# Comparing nanobody edits against an ABM domain-containing protein

The target is an ABM domain-containing protein: MIIIEGTVRVPPERIEAARPAMETMIRASRAEDGCLDYAYSLDVLDPGLVRVTERWESREALKAHFDTPHMAAWRAEFAGLGITDRSLRLYESEPEPI

The starting nanobody, numbered sequentially along its chain: EVQLVESGGGLVQPGGSLTLSCAASGSISSVLVAAWYRQAPGKKRELVAGIFSNGTTFYADSVKGRFTISRDNAKNSVYLQMNSLRAEDTAVYYCAVLLNKPGGKFHWGQGTLVTVSS

Folding the sequences together gives this model.
């Protein structure tokens, strides 16, 4: 299992303006073959911090995701929405029950 | 199971126009994303334009202002209007769609050749 985890920063006053672009990205990503989970979450203590969580079946599925129209459209929104400090990491691991 | 067939490619002079069509074998009303890609000889396939279910469009910087993507659900078709064509637009153009269902794959057409040459 491939896990992508990290954060981006969006000015708090632009979160609502960013919401349609985020929804487009999330809905299209969740429909991709090999996407197990795709979510953006607001941090309750830091209003400008958006947490990103993705789960992919394989590196091939993730690689195909980078070449999608919704990825390109999302990247094009960054300057206009003030999206900065993108910090994501890839982990390869298997879940263990707690 | 959705089959896509591109048409409208051909030879055109610089500054000319072409309309590419992508006909689907089934309803595209559930298509979440439709897109056009292109691949020139010896180059990587690149995204040209996309259209989302909410009507929002996206264009590569190299084609902005010259190309227009559209869709017609009644005809189960996606279109690419290409204007002010340049030699660097020469490529095989591919239509691709992603259906709105979990675990979906992009469905690809076989491609149509566009050649821009004097």
């Amino acid at each position: 299992m491939i896990i992508i985890e990290g954060t981006v920063r969006v000015p708090p006053e632009r979160i609502e303006a960013a919401r349609p672009a985020m929804e487009t990205m999330i809905r299209a990503s969740r429909a991709e073959d090999g996407c197990l989970d795709y979510a953006y979450s607001l941090d309750v203590l830091d209003p400008g911090l958006v947490r990103v969580t993705e789960r992919w079946e394989s590196r091939e599925a993730l690689k195909a995701h980078f070449d999608t129209p919704h990825m390109a459209a999302w990247r094009a929104e960054f300057a206009g929405l003030g999206i900065t400090d993108r910090s994501l990491r890839l982990y390869e691991s298997e879940p263990e029950p707690i | 199971e959705v089959q896509l067939v591109e048409s409208g490619g051909g030879l055109v002079q610089p500054g000319g126009s072409l309309t590419l069509s992508c006909a689907a074998s089934g309803s595209i009303s559930s298509v979440l994303v439709a897109a056009w890609y292109r691949q020139a000889p010896g180059k990587k396939r690149e995204l040209v334009a996309g259209i989302f279910s909410n009507g929002t469009t996206f264009y590569a910087d190299s084609v902005k202002g010259r190309f227009t993507i559209s869709r017609d659900n009644a005809k189960n078709s996606v279109y690419l209007q290409m204007n002010s064509l340049r030699a660097e637009d020469t490529a095989v153009y591919y239509c691709a769609v992603l259906l709105n269902k979990p675990g979906g794959k992009f469905h690809w057409g076989q491609g149509t050749l566009v050649t821009v040459s004097s």

All structures and outcomes here are computed, with a prediction model judging each interface and nothing measured in a lab.

## 1. F58Y

Problem: What does a hydroxyl add to the binder's CDR2 in F58Y?

Solution: The candidate scores above the start and becomes the reference. Both rings rest on target A72, A73 and A76, while binder L32 loses target A28, so the contacts don't explain the gain.

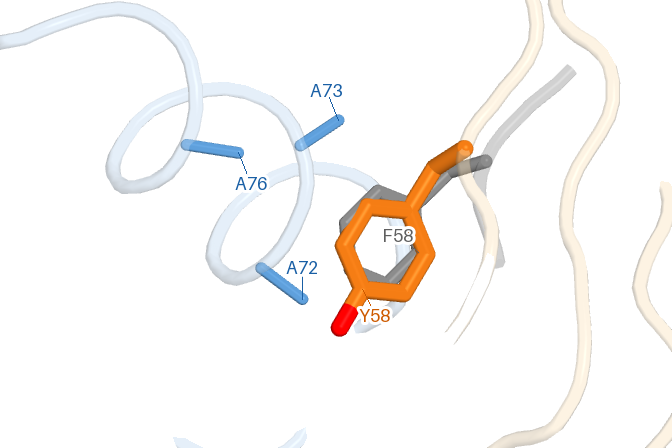
F58Y, with the old side chain gray, the new one orange, and target A72, A73 and A76 blue. In every panel, a dashed line is a polar contact in that particular model; some don't hold up in repeat predictions, and the text doesn't count them.

## 2. G104S

Problem: How does G104S fare in CDR3?

Solution: It is predicted to improve binding and is carried forward. Glycine's backbone hydrogen-bonds to the backbone of target A31 and D33, whereas serine only grazes A31. The pose shifts, taking binder N54 off target T24 and binder Y58 off target A73 and A76. New contacts from binder L47 to target D67 and T68 may compensate.

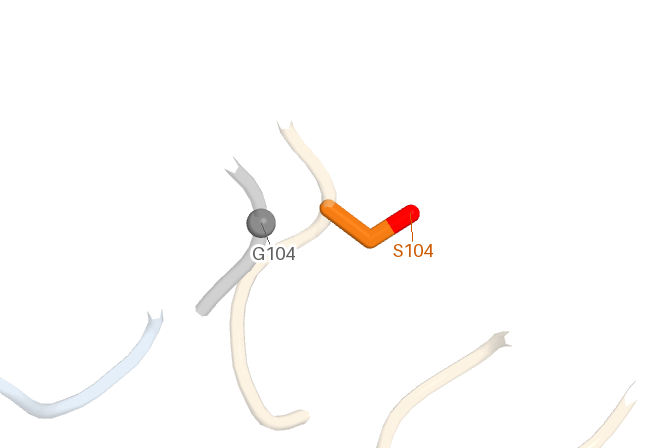
G104S, with the old binder overlaid on the new pose.

## 3. F106Y

Problem: What happens when F106Y adds a hydroxyl in CDR3?

Solution: The candidate falls far behind in the prediction. Phenylalanine lies against target A31, E32 and H70; tyrosine meets T68, P69 and H70, hydrogen-bonding to the histidine. In the shifted pose, binder Y37 and L47 lose their hydrogen bonds to target D67, which may outweigh the new one.

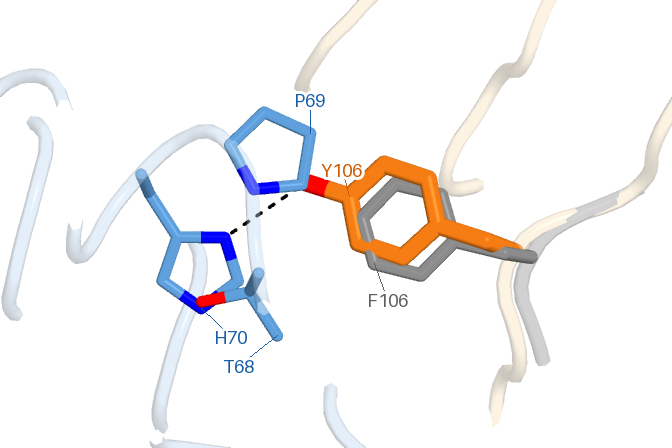
F106Y in the new pose, beside target T68, P69 and H70.

## 4. Y58D

Problem: Can an acid replace the ring in Y58D?

Solution: This edit scores below the reference. Both residues contact target A72, but a short, charged side chain probably suits that alanine-rich helix less well than a ring.

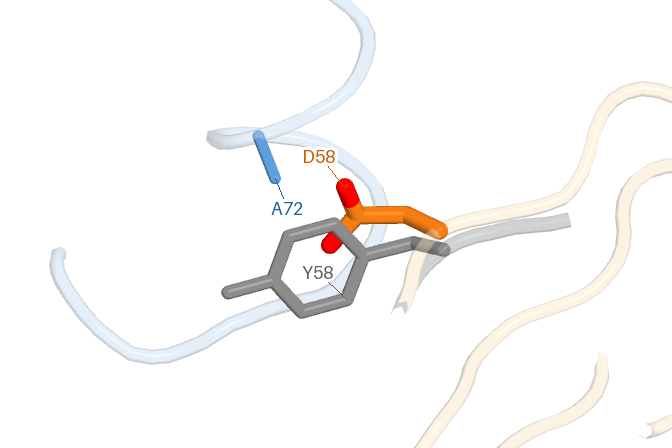
Y58D next to target A72.

## 5. K101R

Problem: Does exchanging positive side chains through K101R matter?

Solution: The prediction is essentially level, and lysine stays. Either residue merely brushes target R27, suggesting that neither contributes much.

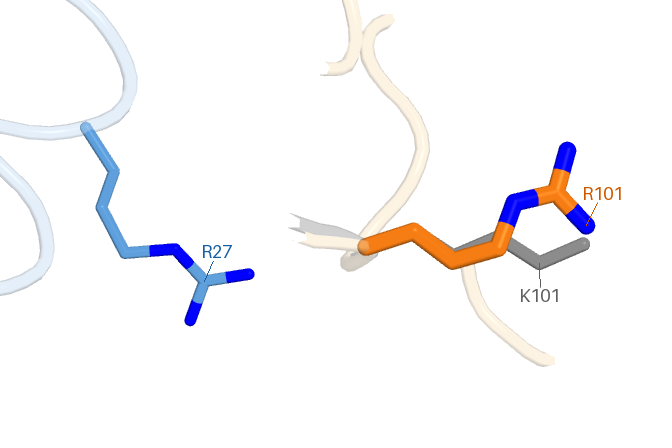
K101R near target R27.

## 6. P102E

Problem: What does a negative charge do next door, with P102E?

Solution: It is predicted to impair binding. Glutamate, like proline, only skims target R27, so the contacts offer no explanation. Proline's rigidity may help shape CDR3.

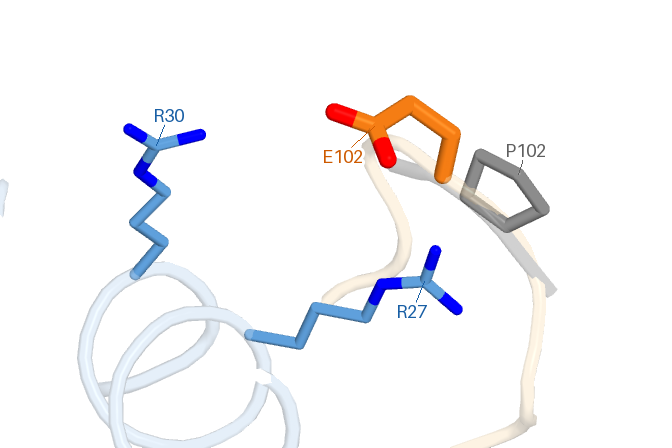
P102E with target R27 and R30.

## 7. P102T, K105H and F106L

Problem: How do P102T, K105H and F106L behave together?

Solution: They score far below the reference. Beforehand, binder P102 grazes target R27, K105 engages target R30 and A31, and F106 meets target A31, E32 and H70. Afterward, the binder cannot be placed reliably, and no single edit can be blamed.

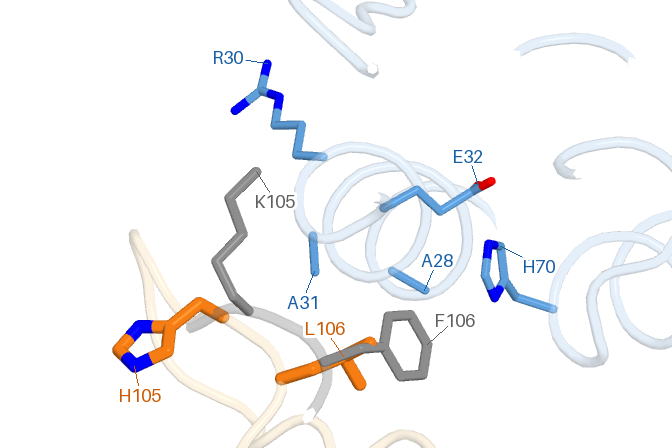
F106L and K105H with target A28, R30, A31, E32 and H70.

## 8. Y58E, N100E and K105Y

Problem: What follows from changing charges through Y58E, N100E and K105Y?

Solution: Predicted binding drops sharply. E58 touches target A73 as well as A72, and E100 turns a hydrogen bond with target R27 into a salt bridge. Y105 trades target R30 and A31 for D33. The pose moves, separating binder L47 from target D67 and T68. The edits' effects cannot be untangled, but a new salt bridge evidently guarantees nothing.

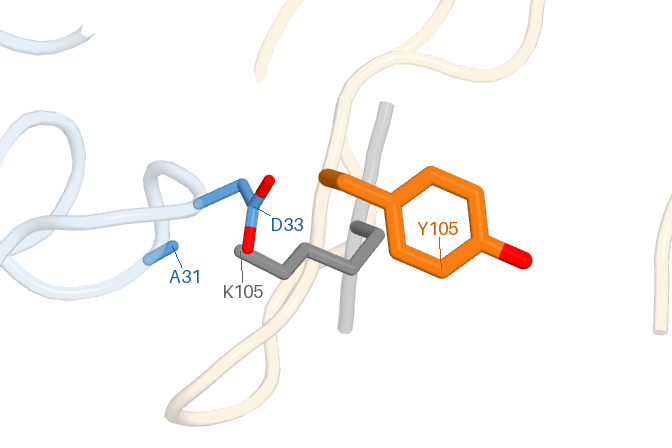
K105Y in the new pose, with target A31 and D33.

## 9. F106R

Problem: How does a long, positive side chain compare in F106R?

Solution: It comes out behind in the prediction. Arginine gives up the ring's packing for hydrogen bonds to the backbone of target A64 and D67. As the pose shifts, binder L47 loses target D67. The new polar contacts apparently don't repay these losses.

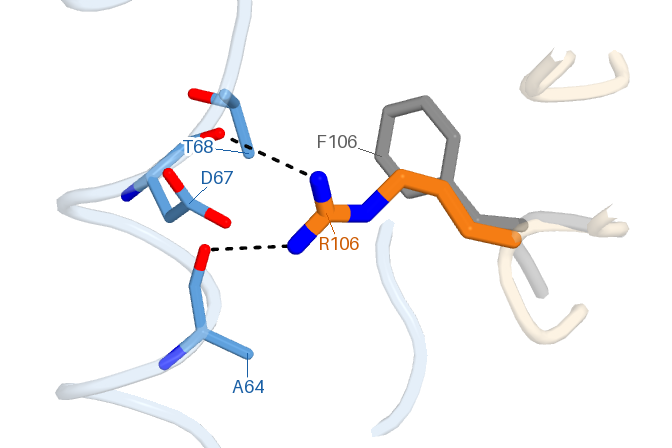
F106R in the new pose, near target A64, D67 and T68.

## 10. L98P

Problem: What does L98P do near the base of CDR3?

Solution: It is predicted to impair binding severely. Leucine sits against target A28 and A31, while the proline candidate has no dependable pose. Proline probably both removes hydrophobic packing and distorts the backbone.

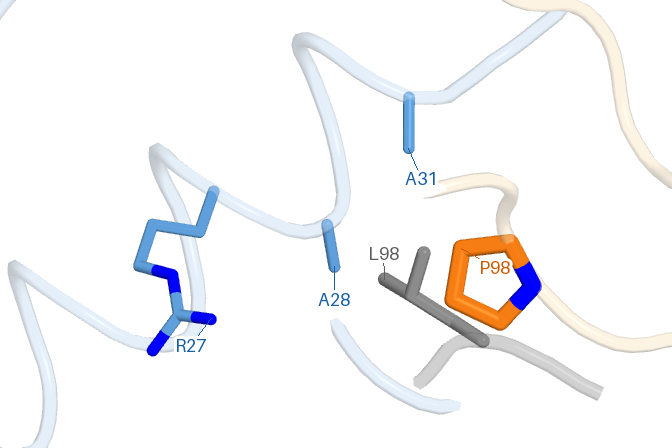
L98P overlaid on the earlier pose, with target R27, A28 and A31.

## 11. F106N

Problem: Can a small amide stand in for the ring, as in F106N?

Solution: This candidate scores far below the reference. Asparagine keeps no consistent target contact, and the altered pose pulls binder L47 off target D67 and T68. Together with tyrosine and arginine, this suggests that the position prefers a wholly nonpolar ring.

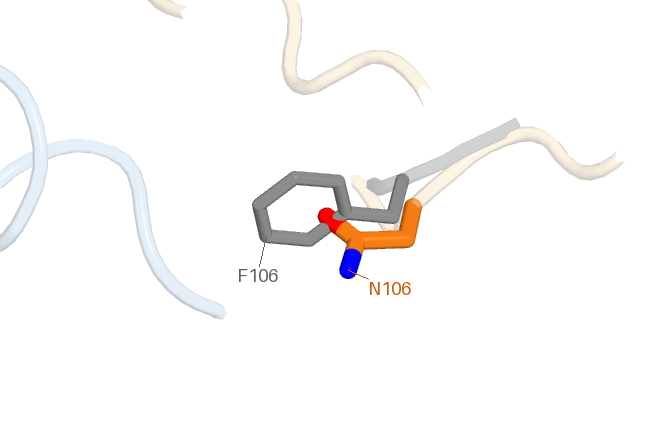
F106N, with the old binder superimposed on the new pose.

## 12. S104Y

Problem: What comes of placing a ring in CDR3 with S104Y?

Solution: The prediction puts it far behind. Serine lightly touches target A31, and with tyrosine no trustworthy pose emerges. The loop may lack room for so large a residue.

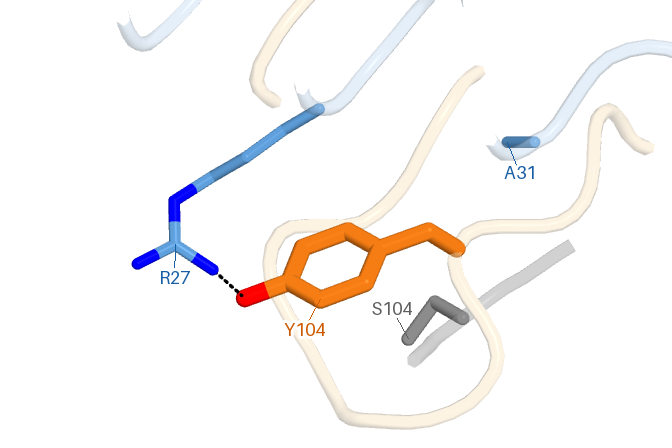
S104Y beside target R27 and A31.

## 13. S104I

Problem: How about a branched hydrophobic residue, through S104I?

Solution: A large loss in binding is predicted. Isoleucine only brushes target A31 and D33, while the shifted binder loses its L32 contact with target R27 and its L47 contacts with target D67. Serine and glycine both outrank the bulkier options, so size likely matters.

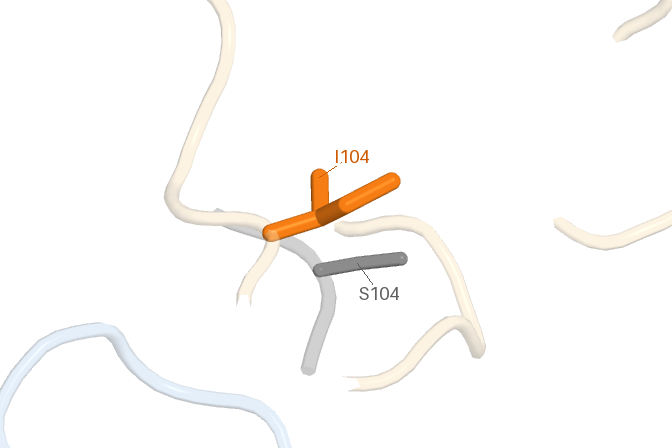
S104I, with the old binder aligned to the new pose.

## 14. G50E

Problem: What is the effect of G50E in CDR2?

Solution: It scores far below the reference. Glycine just reaches target P69, and glutamate leaves the binder's placement uncertain. Burying a sizeable charged group beside that proline is plausibly costly.

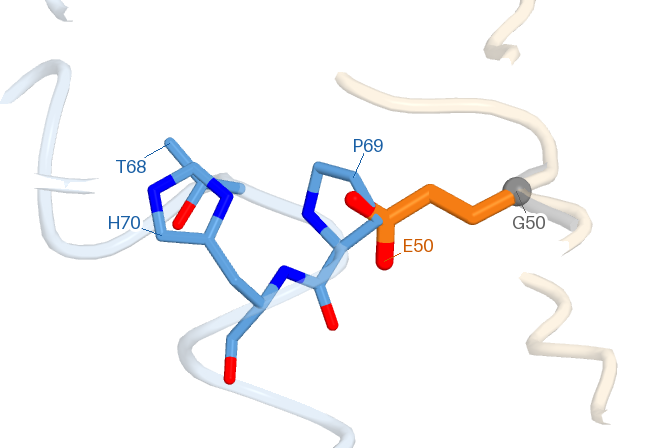
G50E overlaid on the earlier pose, with target T68, P69 and H70.

## 15. F52D

Problem: How does F52D, exchanging a ring for an acid, turn out?

Solution: It trails the reference in the prediction. Phenylalanine spans target T24, P69, H70 and A73, whereas aspartate hardly reaches T24 and A73. Binder K105 also loses its hydrogen bond to target R30. Reduced hydrophobic packing is the likely cost.

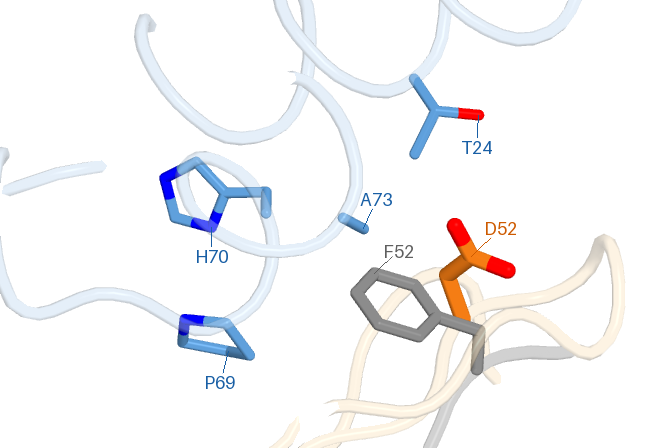
F52D among target T24, P69, H70 and A73.

## 16. G50A, T56R and G103K

Problem: What do G50A, T56R and G103K do in combination?

Solution: They come out ahead in the prediction, and all three are kept. A50, like glycine, grazes target P69. The other two positions previously have no stable contact. Now R56 lies along target P20 and A21 and forms a salt bridge with target E77, while K103 rests on target D33 and makes a backbone hydrogen bond with target A31.

The pose shifts, restoring the bond from binder N54 to target T24 but breaking those from binder Y37 and L47 to target D67. Long, positive side chains plausibly suit the two acidic spots, though no edit is tested alone.

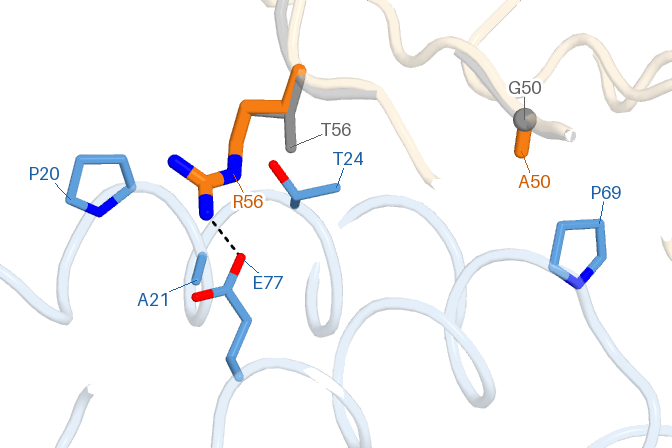
T56R and G50A in the new pose, with target P20, A21, T24, P69 and E77.

## What this target wants

The best design carries G50A, T56R, F58Y, G103K and G104S. It scores far above the start, and its interface is predicted with confidence.

Its sequence: EVQLVESGGGLVQPGGSLTLSCAASGSISSVLVAAWYRQAPGKKRELVAAIFSNGRTYYADSVKGRFTISRDNAKNSVYLQMNSLRAEDTAVYYCAVLLNKPKSKFHWGQGTLVTVSS

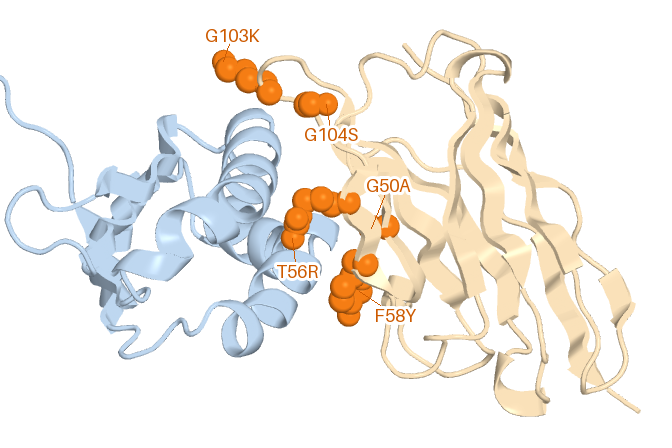
The final complex, with the target pale blue, the binder pale orange and side chains that differ from the start as orange spheres.

The predictions favor a hydrophobic center, with binder V33, A35, Y37, L47, F52 and F106 gathered around target P69. They prefer phenylalanine at binder positions 52 and 106, tyrosine at 58 against target A72, A73 and A76, and leucine at 98 against target A28.

Polar contacts surround that center. Binder R56 and K105 form salt bridges with target E77 and D33 respectively, and binder N54 hydrogen-bonds to target T24. The binder's backbone at K103 and S104 pairs with the target's around A31 and D33.

The modelled results also favor small residues at binder positions 50 and 104, and proline at 102. They argue against acids at 50, 52, 58 and 102, proline at 98, bulk at 104, and polar groups at 106, even ones that add a hydrogen bond.